# Tuning a minibinder against an ArsR-type helix-turn-helix protein

The target is an HTH ArsR-type domain-containing protein from Bacillota, and the sequence here may be just one domain of it. The site combines a helical face with neighboring strands and loops, where lysines and arginines surround a small nonpolar patch.

Target sequence: MDNREKQKYILRAEVFKALSSPVRLAIVDYLEERERCVCEIVEYLGEKQSSVSRHLATLRNAGIVETKKEGLNIYYRLKTPCVSSFLGCIDAVIKEQHEEKDELIRSL

The starting design is an 83-residue minibinder: HHHQQDLSEEELDELEGMNMEIYADVLDEEAERLRAKGKSEAEINAQDKKYPKAQGEAIAKLAKNPDEMYEINKEVVREASAQ

Structure prediction before any mutation:
């Protein structure tokens, strides 16, 4: 693998690293329907605003979310809406694993 | 005469991203300050409702004074907390 191909996988890995958190995945799901202000995200998650702001920074730095300012209010939205479809594929993986486990247990 | 630096859109976007983490740090510092004054955790958590516009205010001030990120965030959070 040359350095150019290796850099591609490094960039891909950084995006997945930003999504590797239950809280950040919940934020992505919450933003799927529409843009949200930080107060809505705080209320939804039940987390402190400082914690939510750090999670949003991680997602923004990875290019997953972007900000929109309206006066002094800051809103967050998905920069790439296809992230939500990808989570659907992950759910299918999880379901398959549980079905295989359930079949095994029933056969005992 | 001192020419005020104009930031590119890319420079402002980078400062906005960096500001999110500084803002979070300042919020935690303000929570500790209130705790030291004897505020309960419930009172401190209720302060979050006072801050939604403080982040936007900090960003607006940063566009004019990009070298003062921490001090600007400390100022806007302290002012919001005092209300």
């Amino acid at each position: 693998m040359d350095n150019r191909e290796k850099q591609k996988y490094i960039l891909r890995a950084e995006v997945f690293k930003a999504l590797s958190s239950p809280v950040r995945l919940a934020i992505v799901d919450y933003l799927e329907e529409r843009e949200r202000c930080v107060c809505e995200i705080v209320e939804y998650l039940g987390e402190k605003q400082s914690s939510v702001s750090r999670h949003l920074a991680t997602l923004r730095n990875a290019g997953i979310v972007e900000t929109k300012k309206e006066g002094l209010n800051i809103y967050y939205r998905l920069k790439t809406p296809c992230v939500s479809s990808f989570l659907g594929c992950i759910d299918a993986v999880i379901k398959e694993q549980h079905e295989e486990k359930d079949e095994l247990i029933r056969s005992l | 005469h001192h020419h005020q630096q104009d930031l590119s859109e890319e420079e402002l976007d980078e400062l906005e991203g960096m500001n999110m983490e500084i803002y979070a740090d300042v919020l935690d510092e303000e929570a500790e300050r209130l705790r030291a004054k004897g505020k309960s955790e419930a009172e401190i958590n209720a302060q979050d409702k006072k801050y939604p516009k403080a982040q936007g205010e900090a960003i607006a001030k940063l566009a004019k004074n990009p070298d003062e990120m921490y001090e600007i965030n400390k100022e806007v959070v302290r002012e919001a907390s005092a209300q």

None of these binders has been made or tested, so all structures and binding effects are predictions.

At the start, binder helix 1 lies along the target's helical face. Its D13 and E16 pair with target R60, M20 rests against target L56, A57, R60 and Y76, and D25 and D28 pair with target R54. Binder helix 2 reaches target Q49, K69, L72 and I74. Each mutant is built on the best design so far and compared with it.

## The target's L72 loop and helical face

Summary for G56S: a predicted setback. Binder G56, in helix 2, only grazes target L72 and I74. Serine presses against both and hydrogen-bonds to the L72 backbone, while binder P52 gains contact with target C39. These added contacts don't explain the loss, though the spot may be too tight for a side chain. Glycine stays.

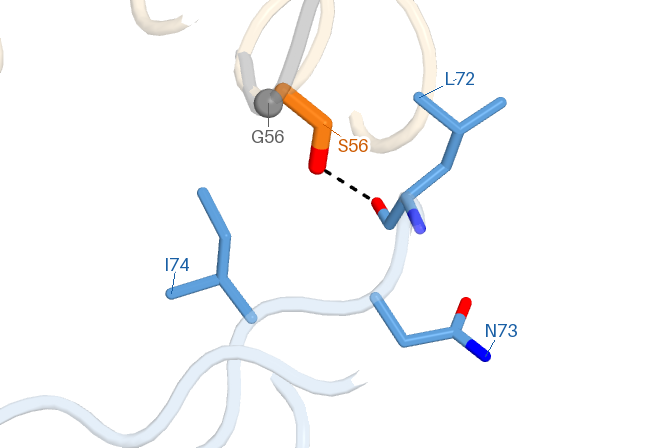
G56S beside target L72, N73 and I74, with the old side chain in gray, the new one in orange and target residues in blue. The close-ups each come from a single predicted structure, whose polar contacts are dashed; some don't hold up in repeat predictions, and the text doesn't count them.

Binding-wise, the E21H variant is predicted to be unchanged. In helix 1, glutamate and histidine both lean on target A57. A methyl group has no use for a charge or a hydrogen bond, so either residue probably supplies enough surface. The binder keeps E21.

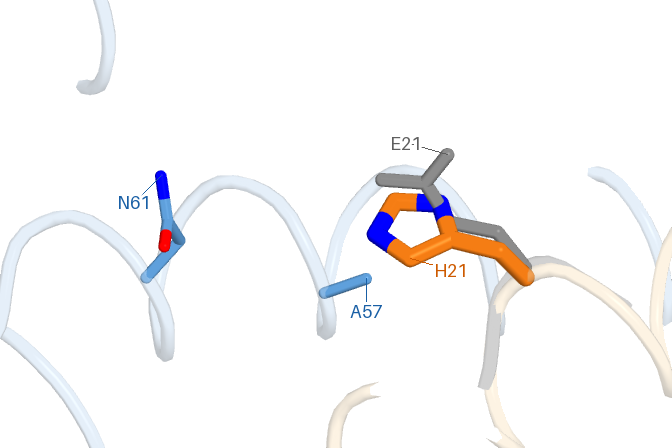
E21H with target A57 and N61.

The predicted effect of L27E on binding, judged against the best design so far, is a large reduction. Binder L27 lies against target Q49 and S50, whereas the mutant cannot be placed reliably on the target, leaving no new contacts to inspect. A plausible cause is the cost of stripping water from a carboxylate where neither neighbor offers a positive charge. Leucine is retained.

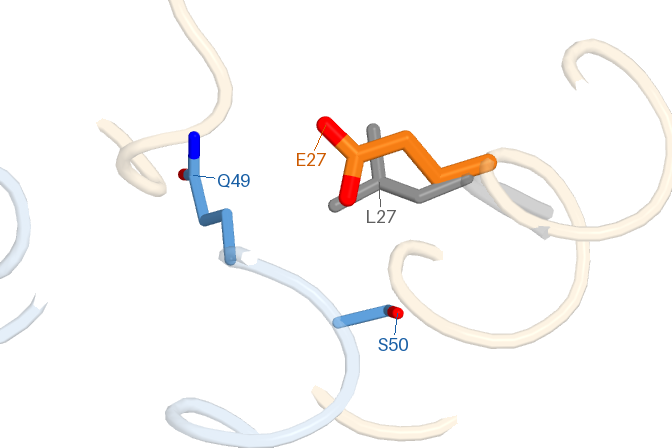
L27E laid onto the earlier design's pose, with target Q49 and S50.

## Around target R60

Bottom line on D13W: improved binding is predicted. Binder D13 makes a salt bridge and a backbone hydrogen bond to target R60. Tryptophan keeps the backbone bond and trades the bridge for packing against target R60 and N61. Aromatic rings often sit well against arginine, and binder E16 still supplies a countercharge, which may make the trade worthwhile. W13 is carried forward.

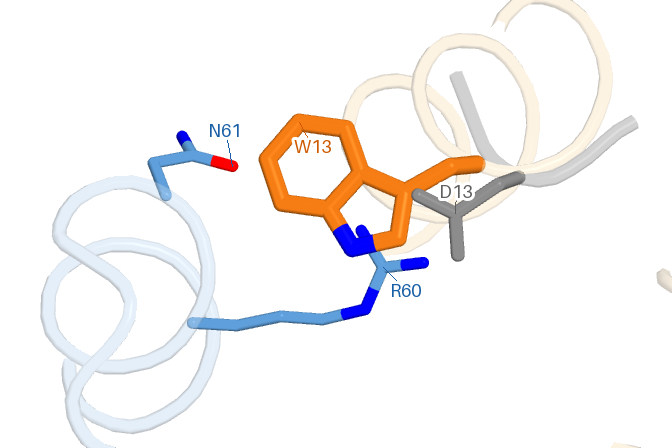
D13W with target R60 and N61.

Once E16I is made, the binder is expected to grip the target far more loosely than the best design so far does. Isoleucine settles against target T67 and I74, and binder L12 picks up target K69. However, the salt bridge from position 16 to target R60 disappears, and binder W13 loses touch with target N61. With tryptophan at 13, the arginine now lacks both of its original acidic partners, which likely outweighs the new packing. The substitution is set aside.

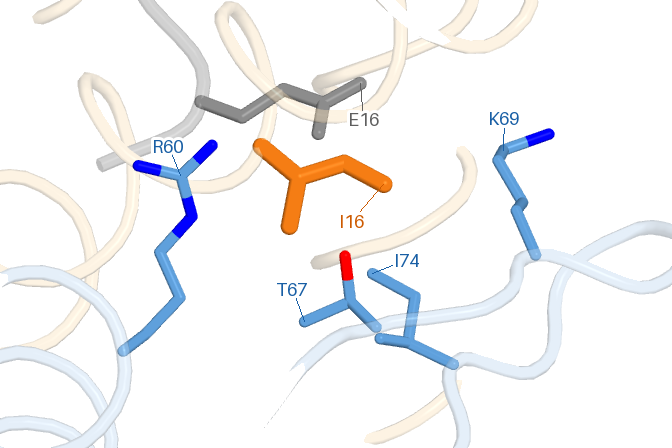
E16I with target R60, T67, K69 and I74.

Honestly, the W13D+G17S mutant looks like a step backward in predicted binding. Binder D13 recovers its salt bridge to target R60 at the expense of the tryptophan packing. Binder G17 only brushes target A57, R60 and N61, and serine there adds a hydrogen bond to N61. Undoing the earlier gain at 13 could account for the result, so it says little about serine itself. The design carrying only D13W remains the best so far.

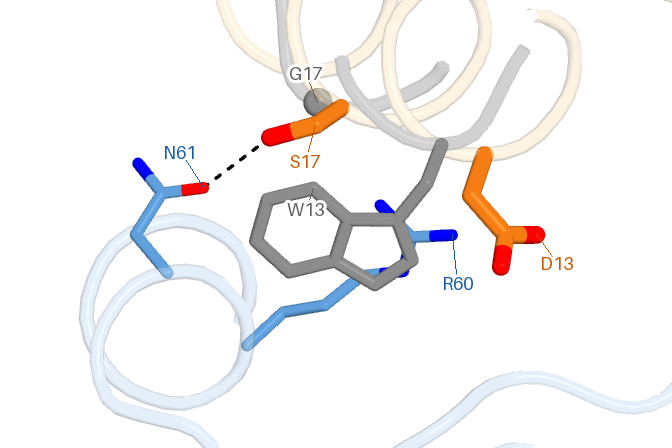
W13D+G17S with target R60 and N61.

## The Q49 end of the site and the K69 strand

Summary for E21D+L27R: a major predicted setback. Beforehand, binder E21 touches target A57, and L27 covers target Q49 and S50. Afterward, there is no trustworthy bound arrangement to examine. As with L27E, a charge replaces the leucine, which makes position 27 the natural suspect, but the shorter acid at 21 is not examined separately. Neither substitution is kept.

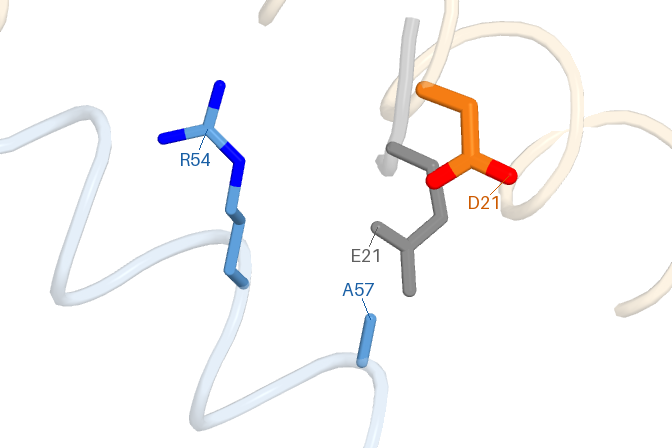
E21D, with the variant laid onto the earlier design's pose, beside target R54 and A57.

Binding-wise, the A60D variant is predicted to be improved. Binder A60, in helix 2, has no consistent contact with the target, while aspartate reaches target K69 and forms a salt bridge. The gain probably comes from adding a charge pair at a position with no existing interaction to sacrifice. The best design so far now carries D13W+A60D.

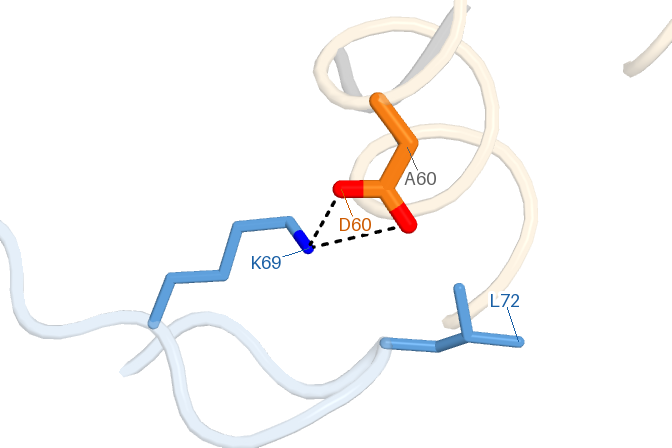
A60D with target K69 and L72.

The computed effect of Y51R+Q55R on binding is a large reduction. Binder Y51 has only glancing contact with target Q49, and arginine there finds no lasting partner. At binder position 55, contact with target I74 gives way to packing against target V38 and a hydrogen bond to target S53. Meanwhile, binder M20 loses its backbone hydrogen bond to S53, Y23 its bond to target Q49, and D48 its bond to the Q49 backbone. The arginines may disturb this network while adding positive charge near an already basic surface. Their effects can't be separated, and both are dropped.

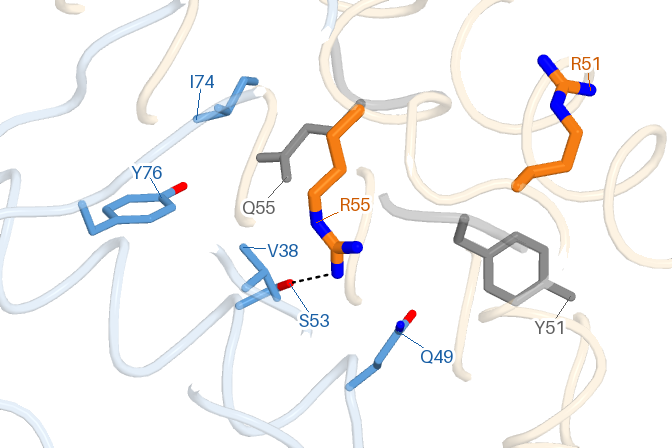
Y51R+Q55R with target V38, Q49, S53, I74 and Y76.

Bottom line on L27Q+K53I: much poorer predicted binding. Binder Q27 still touches target S50 and hydrogen-bonds to its backbone, but no longer covers target Q49. Binder position 53 contacts target L72 as either lysine or isoleucine. Elsewhere, the backbone-mediated hydrogen bonds from binder D48 to target Q49 and from binder M20 to target S53 are lost. Removing leucine again seems the likelier cause, although K53I may contribute. Neither goes forward.

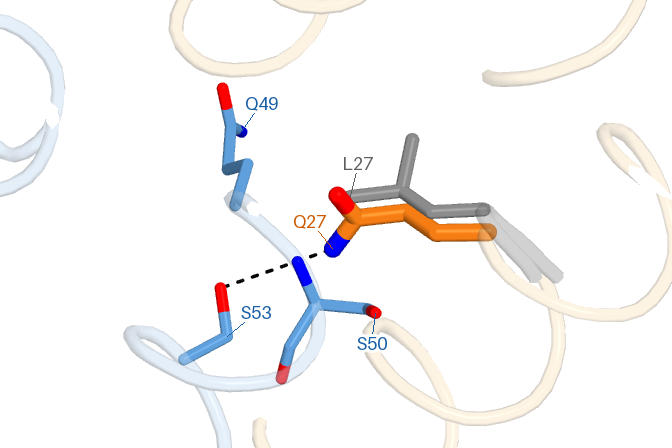
L27Q with target Q49, S50 and S53.

## Between target R60 and T67

Once W13D is made, the binder is expected to hold the target about as tightly as the best design so far does. Aspartate exchanges packing against target R60 and N61 for the R60 salt bridge, and binder E21 loses contact with target A57. Tryptophan's earlier advantage is not evident now that binder D60 is present, and the contacts don't say why. W13 stays in the best design so far.

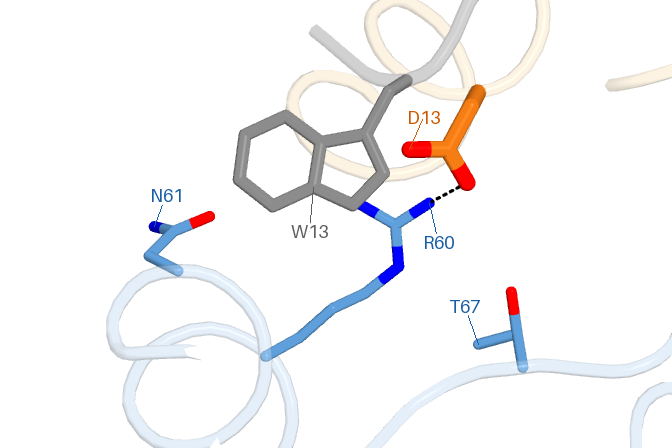
W13D with target R60, N61 and T67.

Honestly, the W13D+E16I mutant looks like an improvement in predicted binding. Binder I16 again gives up the bridge to target R60 and nestles against target T67 and I74. This time binder D13 pairs with R60 and hydrogen-bonds to both the side chain and backbone of T67, and binder E14 also bridges to R60. Some packing is lost, between binder M20 and target R60, binder E21 and target A57, and binder I59 and target I74.

Compare the single substitutions: W13D is neutral on this background, and E16I is strongly unfavorable on the earlier one. My reading is that isoleucine pays off when other acids look after target R60. The earlier E16I mutant also lacks binder D60, so that comparison is imperfect. Both substitutions are adopted, returning position 13 to its starting aspartate.

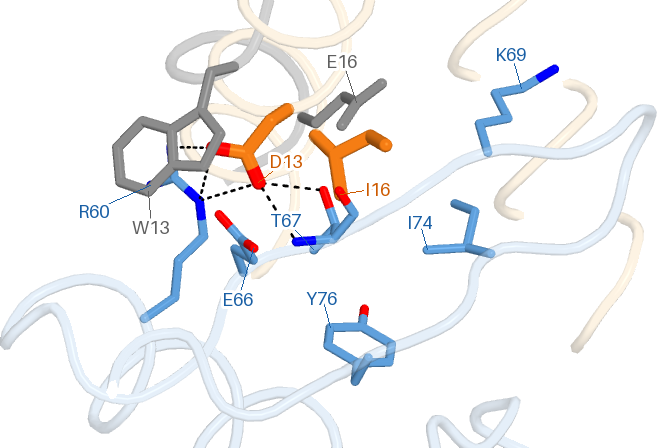
W13D+E16I, with the old binder laid onto the new pose, beside target R60, E66, T67, K69, I74 and Y76.

## The middle of the helical face

Summary for A24V: a setback in modelled binding. Binder A24 sits against target S50 and R54, with a backbone hydrogen bond to R54. Valine contacts target S53 and R54 instead and loses that bond, and binder D48 loses its backbone hydrogen bond to target Q49. A branched side chain is probably too bulky where the helices approach so closely. Alanine stays.

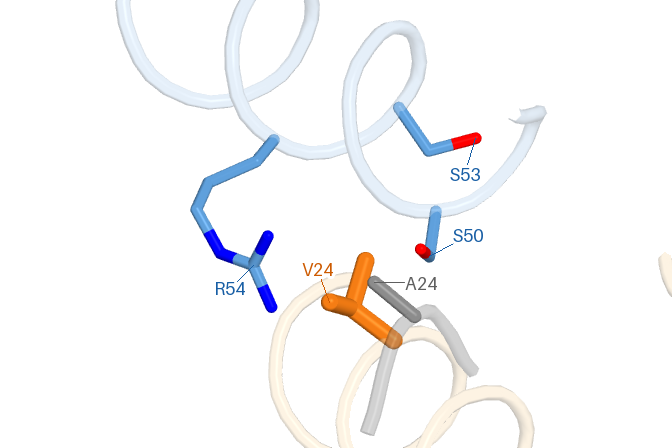
A24V with target S50, S53 and R54.

Binding-wise, the A24E+E57A variant is predicted to be severely impaired. It replaces the binder alanine facing target S50 and R54 and the binder glutamate touching target L72, and no dependable complex emerges. An acid near target R54 might sound attractive, but the valine result suggests there is little room at 24. That is only an inference, since E57A comes along with it. Both are discarded.

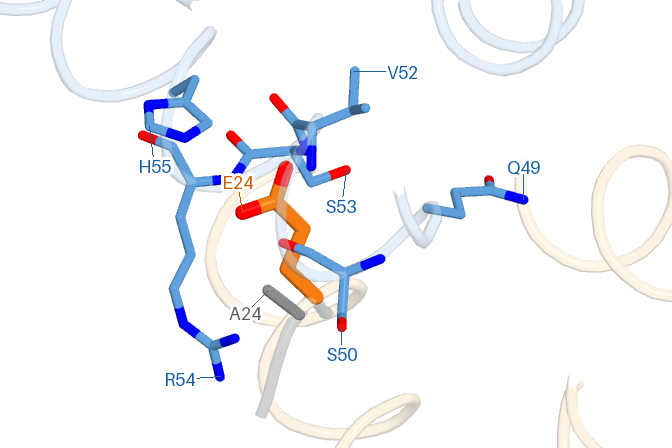
A24E, with the variant laid onto the earlier design's pose, beside target Q49, S50, V52, S53, R54 and H55.

The predicted effect of M20F on binding, judged against the best design so far, is a reduction. Binder M20 occupies the patch formed by target L56, A57 and Y76. Phenylalanine keeps those neighbors, adds target R60 and makes a backbone hydrogen bond to target S53, while binder E21 gains a salt bridge to target R54. The contacts alone don't explain the decline. Perhaps flexible methionine fits the patch with less strain than a rigid ring. M20 is kept.

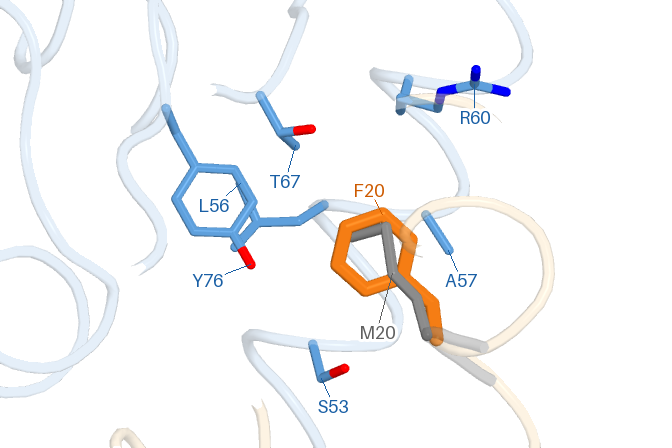
M20F with target S53, L56, A57, R60, T67 and Y76.

## Target L72, K68 and R77

Bottom line on E57M: predicted binding is essentially unaffected. Binder position 57 lies against target L72 with either side chain. Methionine might seem the better match for leucine, but the nonpolar stem of glutamate may already provide what this contact needs. The binder keeps E57.

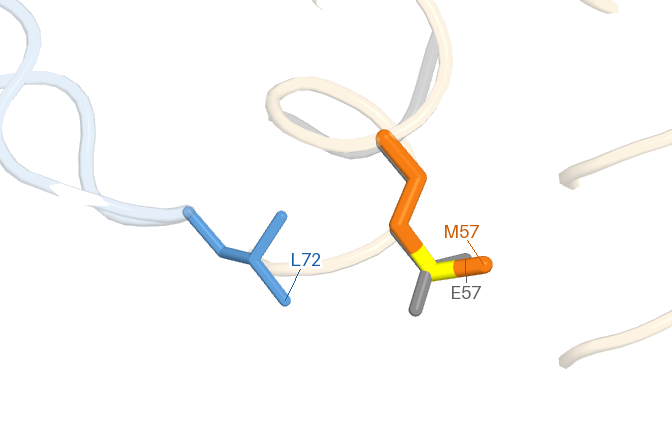
E57M with target L72.

Once E9Q is made, the binder is predicted to grip about as tightly as the best design so far. Binder E9 rests on target K68 and forms a salt bridge with target R77. Glutamine replaces these with a hydrogen bond to the backbone of target K69, and binder P52 loses contact with target C39. Either the trade is even or these interactions count for little. The substitution is not adopted.

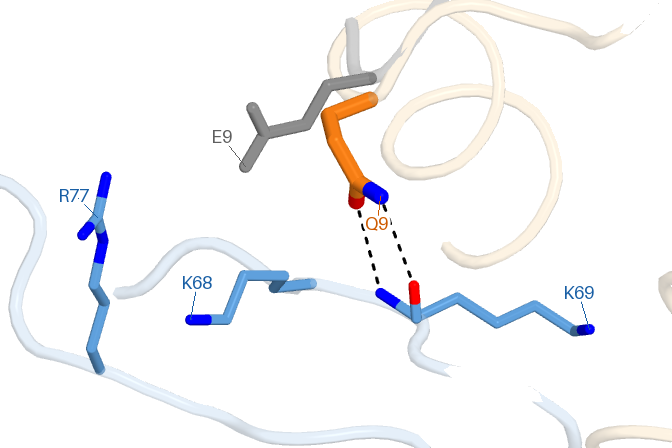
E9Q with target K68, K69 and R77.

Honestly, the E9K mutant looks like a wash in predicted binding. Lysine gives up the contacts with target K68 and R77 without finding a stable replacement, and binder P52 again leaves target C39. Since even charge reversal is tolerated, the R77 bridge probably contributes little, as is common for salt bridges exposed to water. E9 remains.

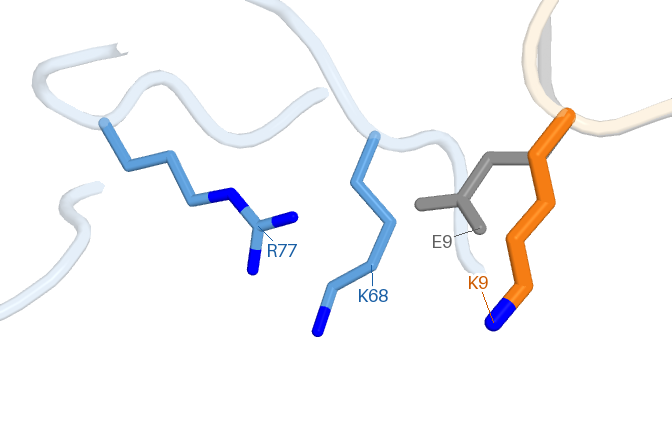
E9K with target K68 and R77.

## The interface as a whole

The best design overall differs from the start by E16I+A60D. It is predicted to bind far better than the starting design, and its interface is modelled with confidence.

Final sequence: HHHQQDLSEEELDELIGMNMEIYADVLDEEAERLRAKGKSEAEINAQDKKYPKAQGEAIDKLAKNPDEMYEINKEVVREASAQ

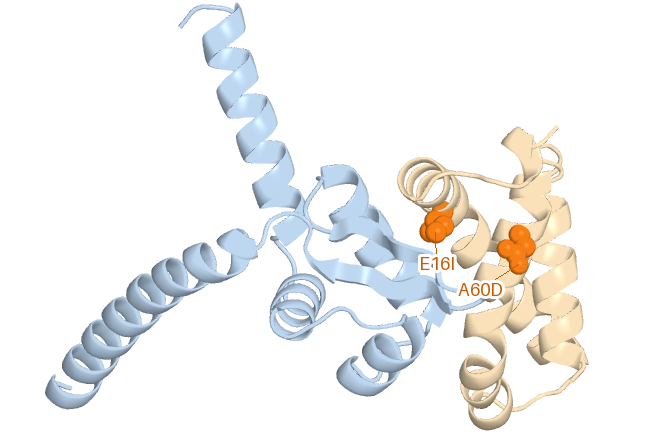
The whole final complex, with the target in pale blue, the binder in pale orange and the side chains changed by E16I+A60D as orange spheres.

The predictions favor a binder that places acids against the target's basic residues. Binder D13 and E14 pair with target R60, and binder D60 pairs with target K69. Binder D25 and D28 meet target R54, though neither is varied here. With R60 paired, nonpolar I16 is favored against target T67 and I74.

Along the rest of helix 1, the predictions favor flexible M20 on target L56, A57 and Y76, small A24 against target S50 and R54, and nonpolar L27 over target Q49 and S50. In helix 2, glycine is preferred to serine at 56. The hydrogen bonds from binder Y23 and D48 to target Q49 also look worth preserving, since several poorer mutants disturb that network. Binder positions 9, 21 and 57 tolerate the single substitutions tried.

The predictions argue against extra bulk at binder position 24, phenylalanine at 20, charged or polar replacements for L27, arginines together at 51 and 55, and leaving target R60 without an acidic partner.